# Mutating a minibinder against an Asp23/Gls24 family protein

The target is an Asp23/Gls24 family envelope stress response protein from Novibacillus thermophilus, or possibly one domain of it.

Target sequence: MKTMEHQDWTPFDQTALGTVEIAPEVIEFIAGTAALDVEGVHALSGGFVGDIQEKLGRKNVRKGIRVRIGDQEVEVALSVIMVYGSSIPRVANELQHKVKQSIETMTSLTVKRVNVYVTGVAWDK

Starting minibinder, 65 residues: ESELKNEVFIFVESKEEAEEIMEEIREELQKDYNPDLQIYVIDDDGNAWALAKDEDGKGRWYPLN

Predicted starting complex, target first:
Amino acid sequence: MKTMEHQDWTPFDQTALGTVEIAPEVIEFIAGTAALDVEGVHALSGGFVGDIQEKLGRKNVRKGIRVRIGDQEVEVALSVIMVYGSSIPRVANELQHKVKQSIETMTSLTVKRVNVYVTGVAWDK
Amino acid sequence: ESELKNEVFIFVESKEEAEEIMEEIREELQKDYNPDLQIYVIDDDGNAWALAKDEDGKGRWYPLN
């Protein structure tokens, strides 16, 4: 029975690399902090597209961020609401770059992918 | 081998919103293009479009239906 007992620590496994385990919550925190620092990002949304009912608040989980940790690599998905009038291509590219940079600076992981889901646009309030 | 292959998915409520955002993005790409983005627009009716760069370096939206 190898389904649940260790996926709570990393989403993949802890085989030959058992000396370094990075909790997904740490990556989520790094990514969320970096994303909210990008101009043009209004907020992280509470759910991914096609998964709206999955936006329920896991109280200790960063909303709108999912990570998948592999062998020395990580994939990140961000669900964001952008500021109306922002250049979506520019903001998304900056998001992807800043999140990658933050994770690679603070961890030994290589960021393989940062996908951005723009689920809404907010007027300047 | 740390190539970053990034996708951007933009969700809107209607085709009219999709057309508006697609035009804004097309205009931005003509000013200062960043060719490494893969961008998709999806509306609530299941219509989807993908951005592709033509030979002139200009962005062009293709329906994915």

The complexes described here are computer models, and every binding outcome is a prediction drawn from them, not a measurement.

The site on the target combines a strand, Arg113 to Val118, with a helix carrying Ile88, Pro89, Ala92 and Gln96. Loop residues Ser87, Lys112 and Thr119 flank it. The binder's first strand pairs with the target strand through backbone hydrogen bonds, while its first helix lies against target Ser87 and Pro89.

Each round mutates the binder, starting from the best version so far, which we call the working design.

## Round 1: Glu1 to Gly

Glu1 begins the binder chain and has no steady contact with the target. If it becomes Gly, the binder is predicted to bind about equally well. Glycine makes no steady contact either, so the interface probably has little use for this position. Glu1 stays.

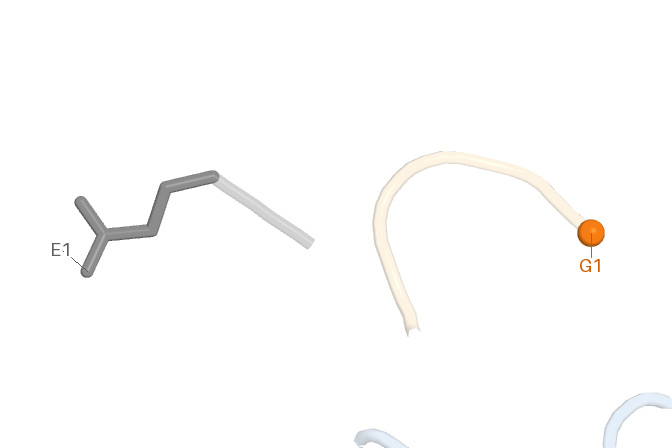
Glu1 to Gly, with no target residue near enough to draw; close-ups show the old side chain in gray, the new one in orange and target residues in blue. In every panel, a dashed line is a polar contact in that particular model; the text follows the consensus of the predictions, so the two can differ.

## Round 2: Ile10 to Glu

Ile10, on the binder's first strand, packs against target Ile88 and Val118. In terms of predicted binding, Glu is a large step backward. The variant cannot be placed on the target with confidence, so its contacts are unknown. A carboxylate among hydrocarbon side chains would probably give up water without gaining a polar partner. Ile10 is kept.

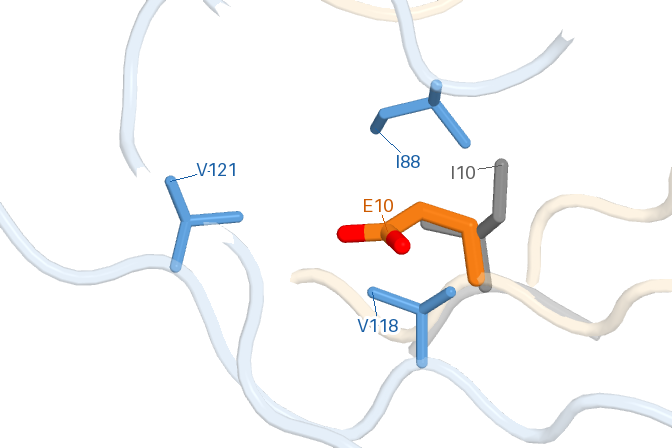
Ile10 to Glu, overlaid on the earlier pose beside target Ile88, Val118 and Val121.

## Round 3: Leu4 to Pro

Leu4 sits in the binder's opening loop, against target Lys112. If Pro is introduced, the predicted verdict is improvement. Proline only grazes that lysine, so the contacts do not explain the gain. Pro4 enters the working design.

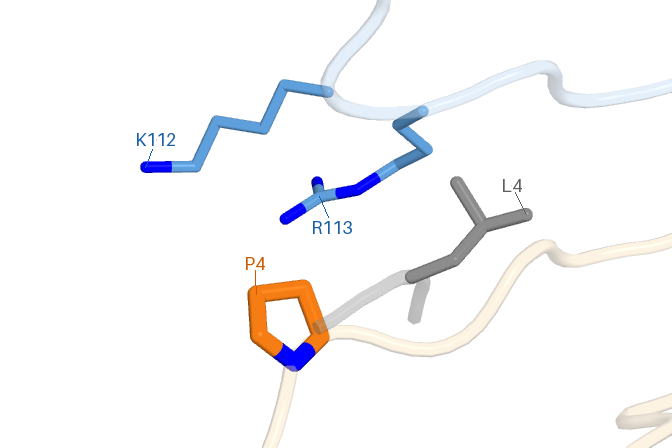
Leu4 to Pro, with the old binder overlaid on the new pose near target Lys112 and Arg113.

## Round 4: Ile21 to Met, Leu37 to Gln and Lys58 to Glu

In the binder, helix residue Ile21 just reaches target Ile88, loop residue Leu37 rests on target Pro89, and Lys58 on the fourth strand has no steady contact. The triple variant is predicted to be a stronger binder than the working design.

Met21 packs on target Ile88, Gln37 hydrogen-bonds to target Gln96, and Glu58 still has no steady partner. Binder Pro4 settles against target Lys112 and Arg113, and binder Glu7 gains a hydrogen bond to target Asn115, though binder Val8 loses its packing on target Val116. Methionine's reach and glutamine's amide both plausibly help, but the credit cannot be divided. All three mutations carry forward.

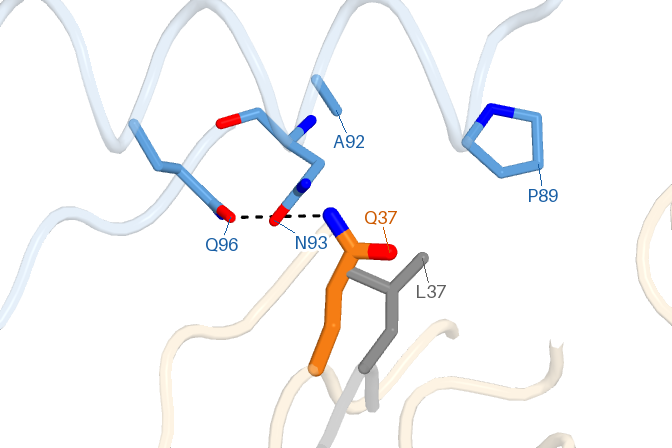
Leu37 to Gln beside target Pro89, Ala92, Asn93 and Gln96.

## Round 5: Pro4 to Tyr

Binder Pro4 now lies against target Lys112 and Arg113. The predicted effect of Tyr on binding is neutral. Tyrosine packs on target Lys100 instead, perhaps an even trade of contacts. Since it matches proline, a stiffer backbone alone is unlikely to explain proline's advantage over leucine. Pro4 remains.

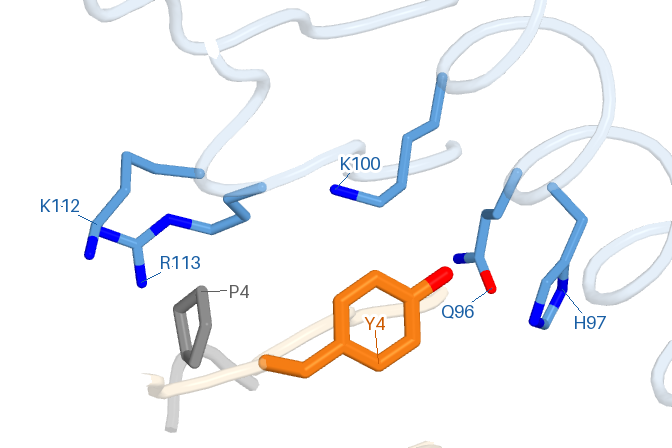
Pro4 to Tyr among target Gln96, His97, Lys100, Lys112 and Arg113.

## Round 6: Lys5 to Arg, Phe11 to Asn and Met21 to Tyr

Binder Lys5, in the opening loop, brushes target Arg113 and Asn115. Phe11, on the paired strand, packs on target Tyr117 and Thr119, and Met21 meets target Ile88. If all three mutations are made, the binder is expected to bind far worse.

Arg5 touches as lightly as lysine did, and Tyr21 packs on target Ile88 and Val121. Asn11 keeps the backbone hydrogen bond to target Val118 but loses the ring's packing. Contacts from binder Pro4 to target Arg113 and from binder Leu29 to target Pro89 also disappear. Losing the aromatic ring is a plausible cause, though it is not tested alone. None of the mutations is kept.

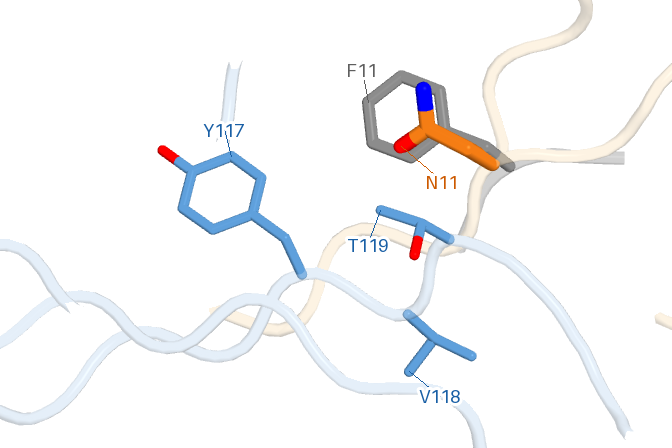
Phe11 to Asn beside target Tyr117, Val118 and Thr119.

## Round 7: Glu7 to Phe

Glu7, on the binder's paired strand, packs on and hydrogen-bonds to target Asn115, while its backbone bonds to target Gln96, Asn115 and Val116. For predicted binding, Phe is a major setback. No reliable pose emerges. A phenyl ring cannot replace the carboxylate's polar interactions, which probably matters beside target Asn115 and the positively charged Arg113. Glu7 stays.

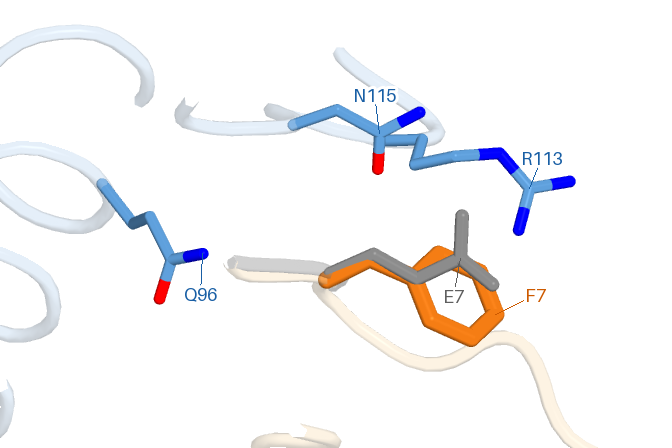
Glu7 to Phe near target Gln96, Arg113 and Asn115.

## Round 8: Phe9 to His

Binder Phe9 packs on target Tyr117, and its backbone pairs with target Val116 and Val118. With His introduced, the computed verdict is improvement.

Histidine keeps all these contacts. Binder Glu7 loses its side-chain hydrogen bond to target Asn115, and binder Leu29 leaves target Pro89. A smaller, more polar ring may suit this face of the strand, but the contacts at position 9 offer no clear explanation. His9 joins the working design.

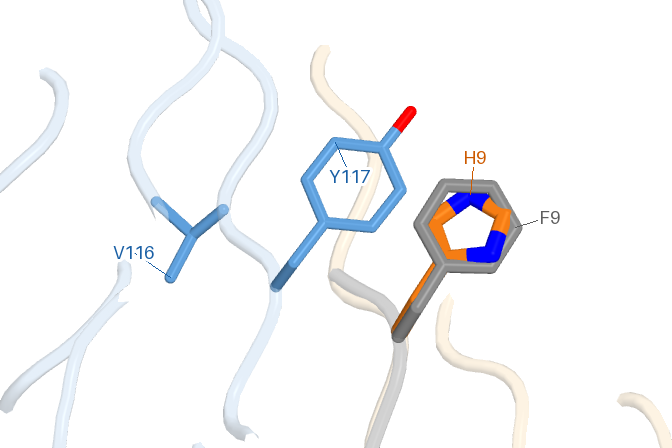
Phe9 to His beside target Val116 and Tyr117.

## Round 9: Glu7 to Tyr

In the updated working design, binder Glu7 forms a salt bridge with target Arg113 and still packs on target Asn115. The Tyr variant is predicted to be a much weaker binder.

Tyrosine preserves that packing and the strand pairing, but loses the salt bridge and the backbone bond to target Gln96. A neutral hydroxyl on a bulky ring appears to be a poor substitute for a negative charge. Glu7 is retained.

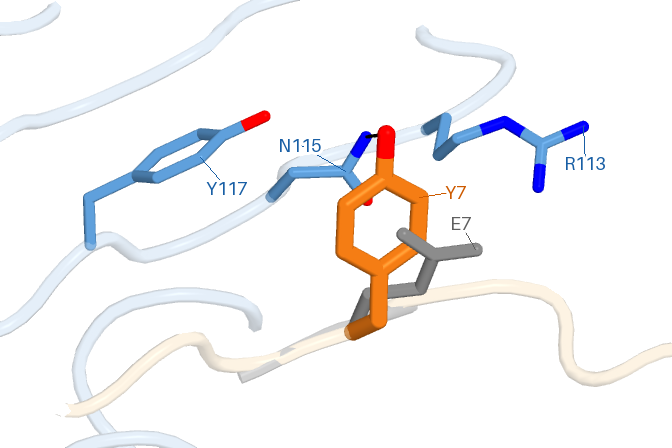
Glu7 to Tyr near target Arg113, Asn115 and Tyr117.

## Round 10: Glu7 to Leu

The same binder glutamate, paired with target Arg113, now becomes a side chain closer to its own size. The modelled effect on binding is strongly detrimental.

Leucine keeps the backbone hydrogen bonds and the packing on target Asn115, losing only the salt bridge. This points to the missing carboxylate, more than bulk, as the problem shared with Phe and Tyr. The working design is unchanged.

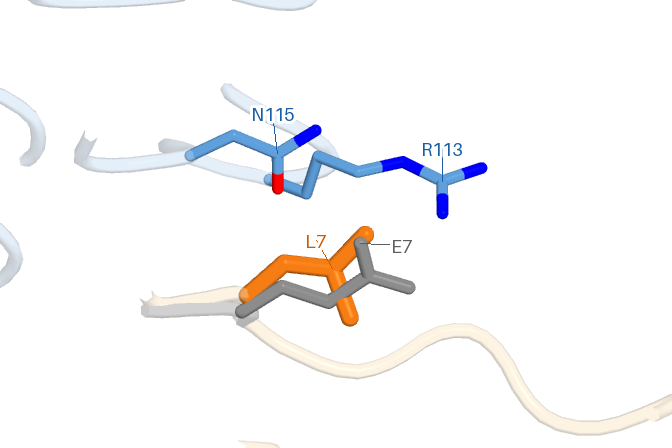
Glu7 to Leu beside target Arg113 and Asn115.

## Round 11: Asn6 to Ala

Asn6, just before the binder's first strand, packs on target Gln96 and hydrogen-bonds to the backbone of target Val114. If it is trimmed to Ala, the binder is predicted to bind worse.

Alanine makes only glancing contact with target Gln96, Val114 and Asn115, and binder Glu7 loses its salt bridge. The asparagine amide probably anchors the entry to the strand and helps position its neighbour. Asn6 stays.

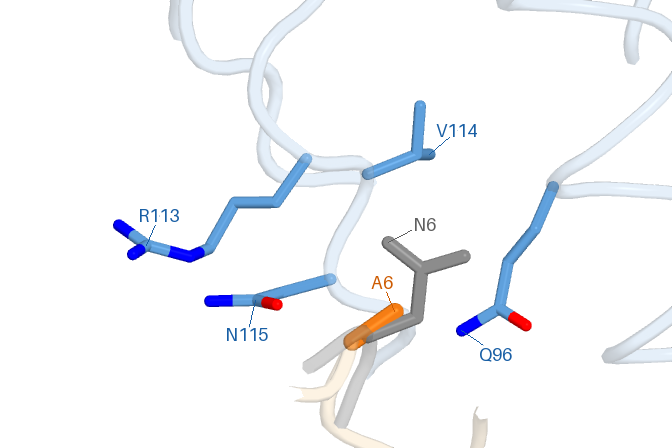
Asn6 to Ala among target Gln96, Arg113, Val114 and Asn115.

## Round 12: Asn6 to Leu, Glu7 to Asn and Phe11 to Leu

Binder Asn6 bonds to target Val114, Glu7 pairs with target Arg113, and Phe11 covers target Tyr117 and Thr119. In predicted binding, the combination falls far behind the working design.

Leu6 packs on target Gln96 and Val114 without the hydrogen bond. Asn7 loses the salt bridge and the backbone bond to target Asn115, and Leu11 keeps its packing on target Thr119 but not Tyr117. The opening loop also shifts: binder Pro4 trades target Lys112 for Lys100, while binder Lys5 gains a backbone bond to target Lys112 and packing on Arg113. Any of the losses could contribute, and all three mutations are dropped.

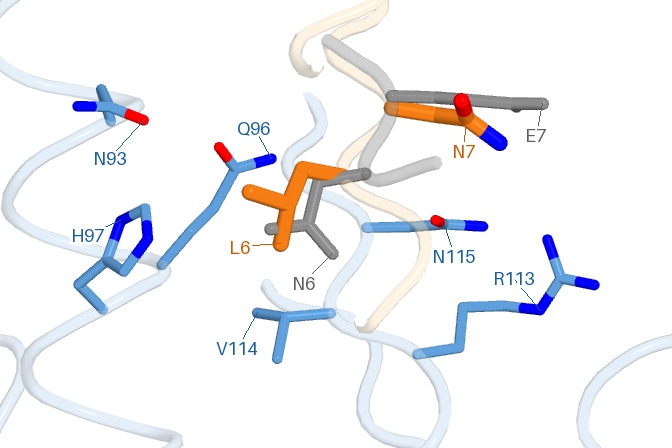
Asn6 to Leu and Glu7 to Asn near target Asn93, Gln96, His97, Arg113, Val114 and Asn115.

## Round 13: Ile25 to Phe

Ile25, on the binder's first helix, packs on target Pro89. If Phe is introduced, the predicted verdict is impairment.

The ring reaches both Ile88 and Pro89 of the target, and binder Leu29 regains contact with that proline. These added contacts do not account for the decline, although a large ring may fit awkwardly between the helices. Ile25 is kept.

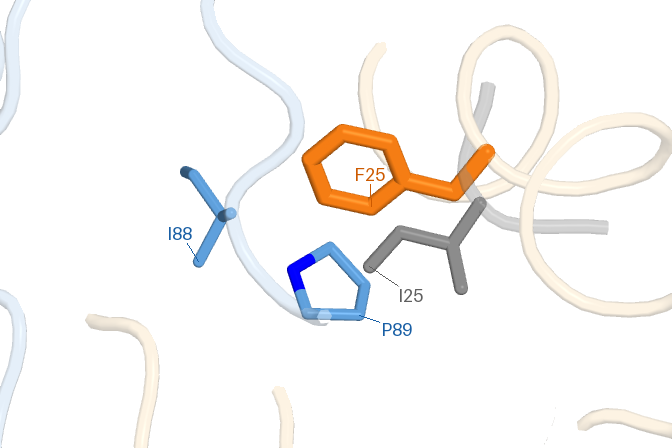
Ile25 to Phe beside target Ile88 and Pro89.

## Round 14: Glu7 to Ile, Ile10 to Met and Glu28 to Leu

Binder Glu7 holds the salt bridge to target Arg113, and Ile10 meets target Ile88 and Val118. Glu28, on the binder helix, hydrogen-bonds to target Ser87 and packs on it and Pro89. This variant is predicted to be by far the weaker binder.

Its position on the target is too uncertain to read contacts from. Removing the carboxylate at position 7 could be enough, given the earlier rounds, so we learn little about Met10 or Leu28. All three are discarded.

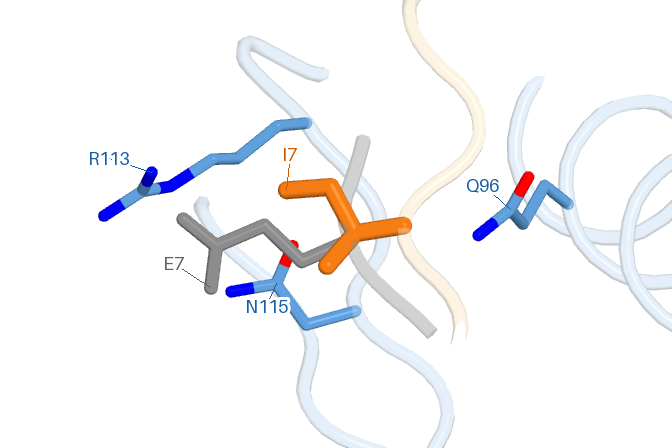
Glu7 to Ile, overlaid on the earlier pose near target Gln96, Arg113 and Asn115.

## Round 15: Phe11 to Tyr, Ile25 to Val and Ala52 to Glu

Binder Phe11 packs on target Tyr117 and Thr119, Ile25 rests on target Pro89, and Ala52 on the third strand has no steady contact. Their combined effect on predicted binding is favorable.

Tyr11 holds target Tyr117 but lets go of Thr119, Val25 still meets target Pro89, and Glu52 has no steady partner. Binder Leu29, Tyr33 and Pro35 gain packing on target Pro89, Arg90 and Asn93 respectively, while binder Ile10 loses target Val118. The smaller valine may let the binder's helix and following loop settle closer, but no mutation is isolated here. All three carry forward.

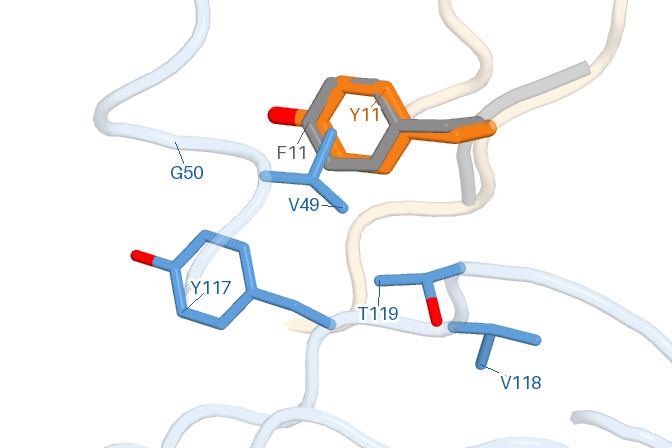
Phe11 to Tyr, with the old binder overlaid on the new pose near target Val49, Gly50, Tyr117, Val118 and Thr119.

## Round 16: Glu24 to Lys

Glu24 lies on the binder's first helix without a steady target contact. If it becomes Lys, the binder is expected to bind about as well. Lysine finds no steady partner either, which probably explains why reversing the charge matters so little. Glu24 remains.

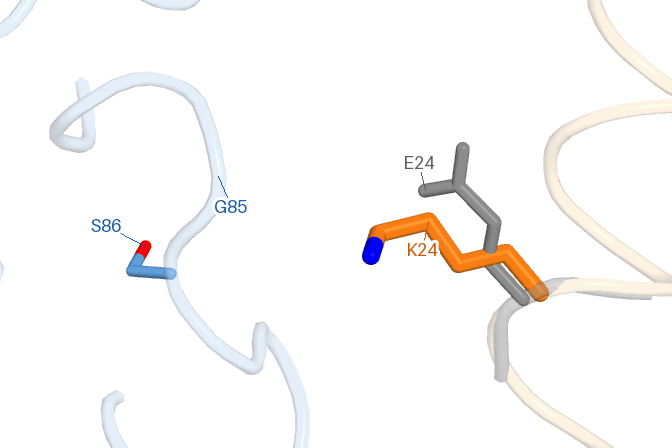
Glu24 to Lys near target Gly85 and Ser86.

## Round 17: Tyr11 to Phe, Glu28 to Asp and Tyr33 to Phe

Binder Tyr11 packs on target Tyr117, and Glu28 engages target Ser87 and Pro89. Tyr33, in the loop after the binder helix, lies against target Pro89, Arg90 and Asn93. In predicted binding, the set is neither a gain nor a loss.

Asp28 keeps the packing and the hydrogen bond to target Ser87, Phe33 keeps the tyrosine's contacts, and Phe11 adds target Thr119. The rings and the carboxylate seem to matter more than the hydroxyls or the exact length, although opposing effects could cancel. The working design stays as it is.

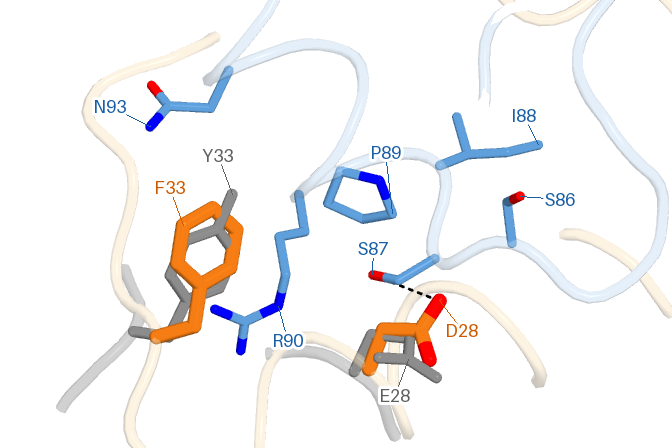
Glu28 to Asp and Tyr33 to Phe along target Ser86, Ser87, Ile88, Pro89, Arg90 and Asn93.

## The resulting design

The best design overall comes from round 15. It carries Leu4 to Pro, Phe9 to His, Phe11 to Tyr, Ile21 to Met, Ile25 to Val, Leu37 to Gln, Ala52 to Glu and Lys58 to Glu. It is predicted to bind far better than the starting design, and its interface is modelled with confidence.

Final sequence: ESEPKNEVHIYVESKEEAEEMMEEVREELQKDYNPDQQIYVIDDDGNAWALEKDEDGEGRWYPLN

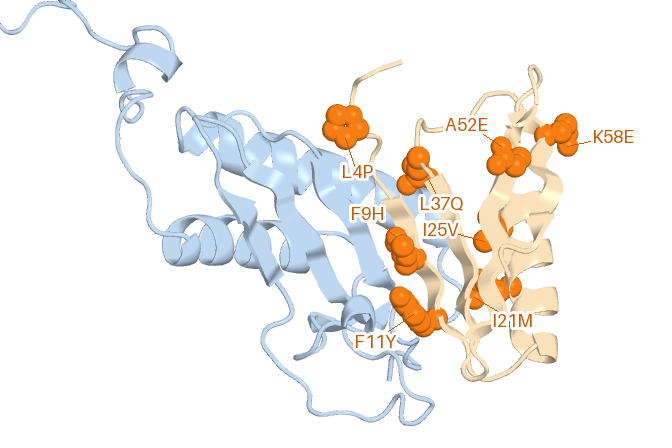
The whole final complex, with the target in pale blue, the binder in pale orange and side chains that differ from the start as orange spheres.

## What this target wants from a binder

The predictions favor a binder strand whose backbone pairs with target Val116 and Val118, with specific polar side chains at its entrance. The clearest preference is for Glu at binder position 7, facing target Arg113, followed by Asn6, which bonds to the backbone of target Val114. Further along, they favor rings against target Tyr117: His over Phe at binder position 9, and Tyr or Phe at 11.

Against target Ile88 and Pro89, the favored designs place moderately sized hydrophobic side chains, namely binder Ile10, Met21, Val25, Leu29 and Ile39. Around that patch they have an acid at binder position 28 for target Ser87, an aromatic ring at 33 for target Pro89, Arg90 and Asn93, and Gln37 for target Gln96. Several of these residues are untested or only changed in groups, so their individual worth is less certain. In the opening loop, binder position 4 does better with Pro than Leu and accepts Tyr equally.

The predictions argue against removing the binder's carboxylate at position 7 or amide at 6, placing a charge at 10, or enlarging 25 to Phe. Losing the ring at 11 is also suspect. The changes tried at positions 1 and 24, which have no steady target contact, make little predicted difference.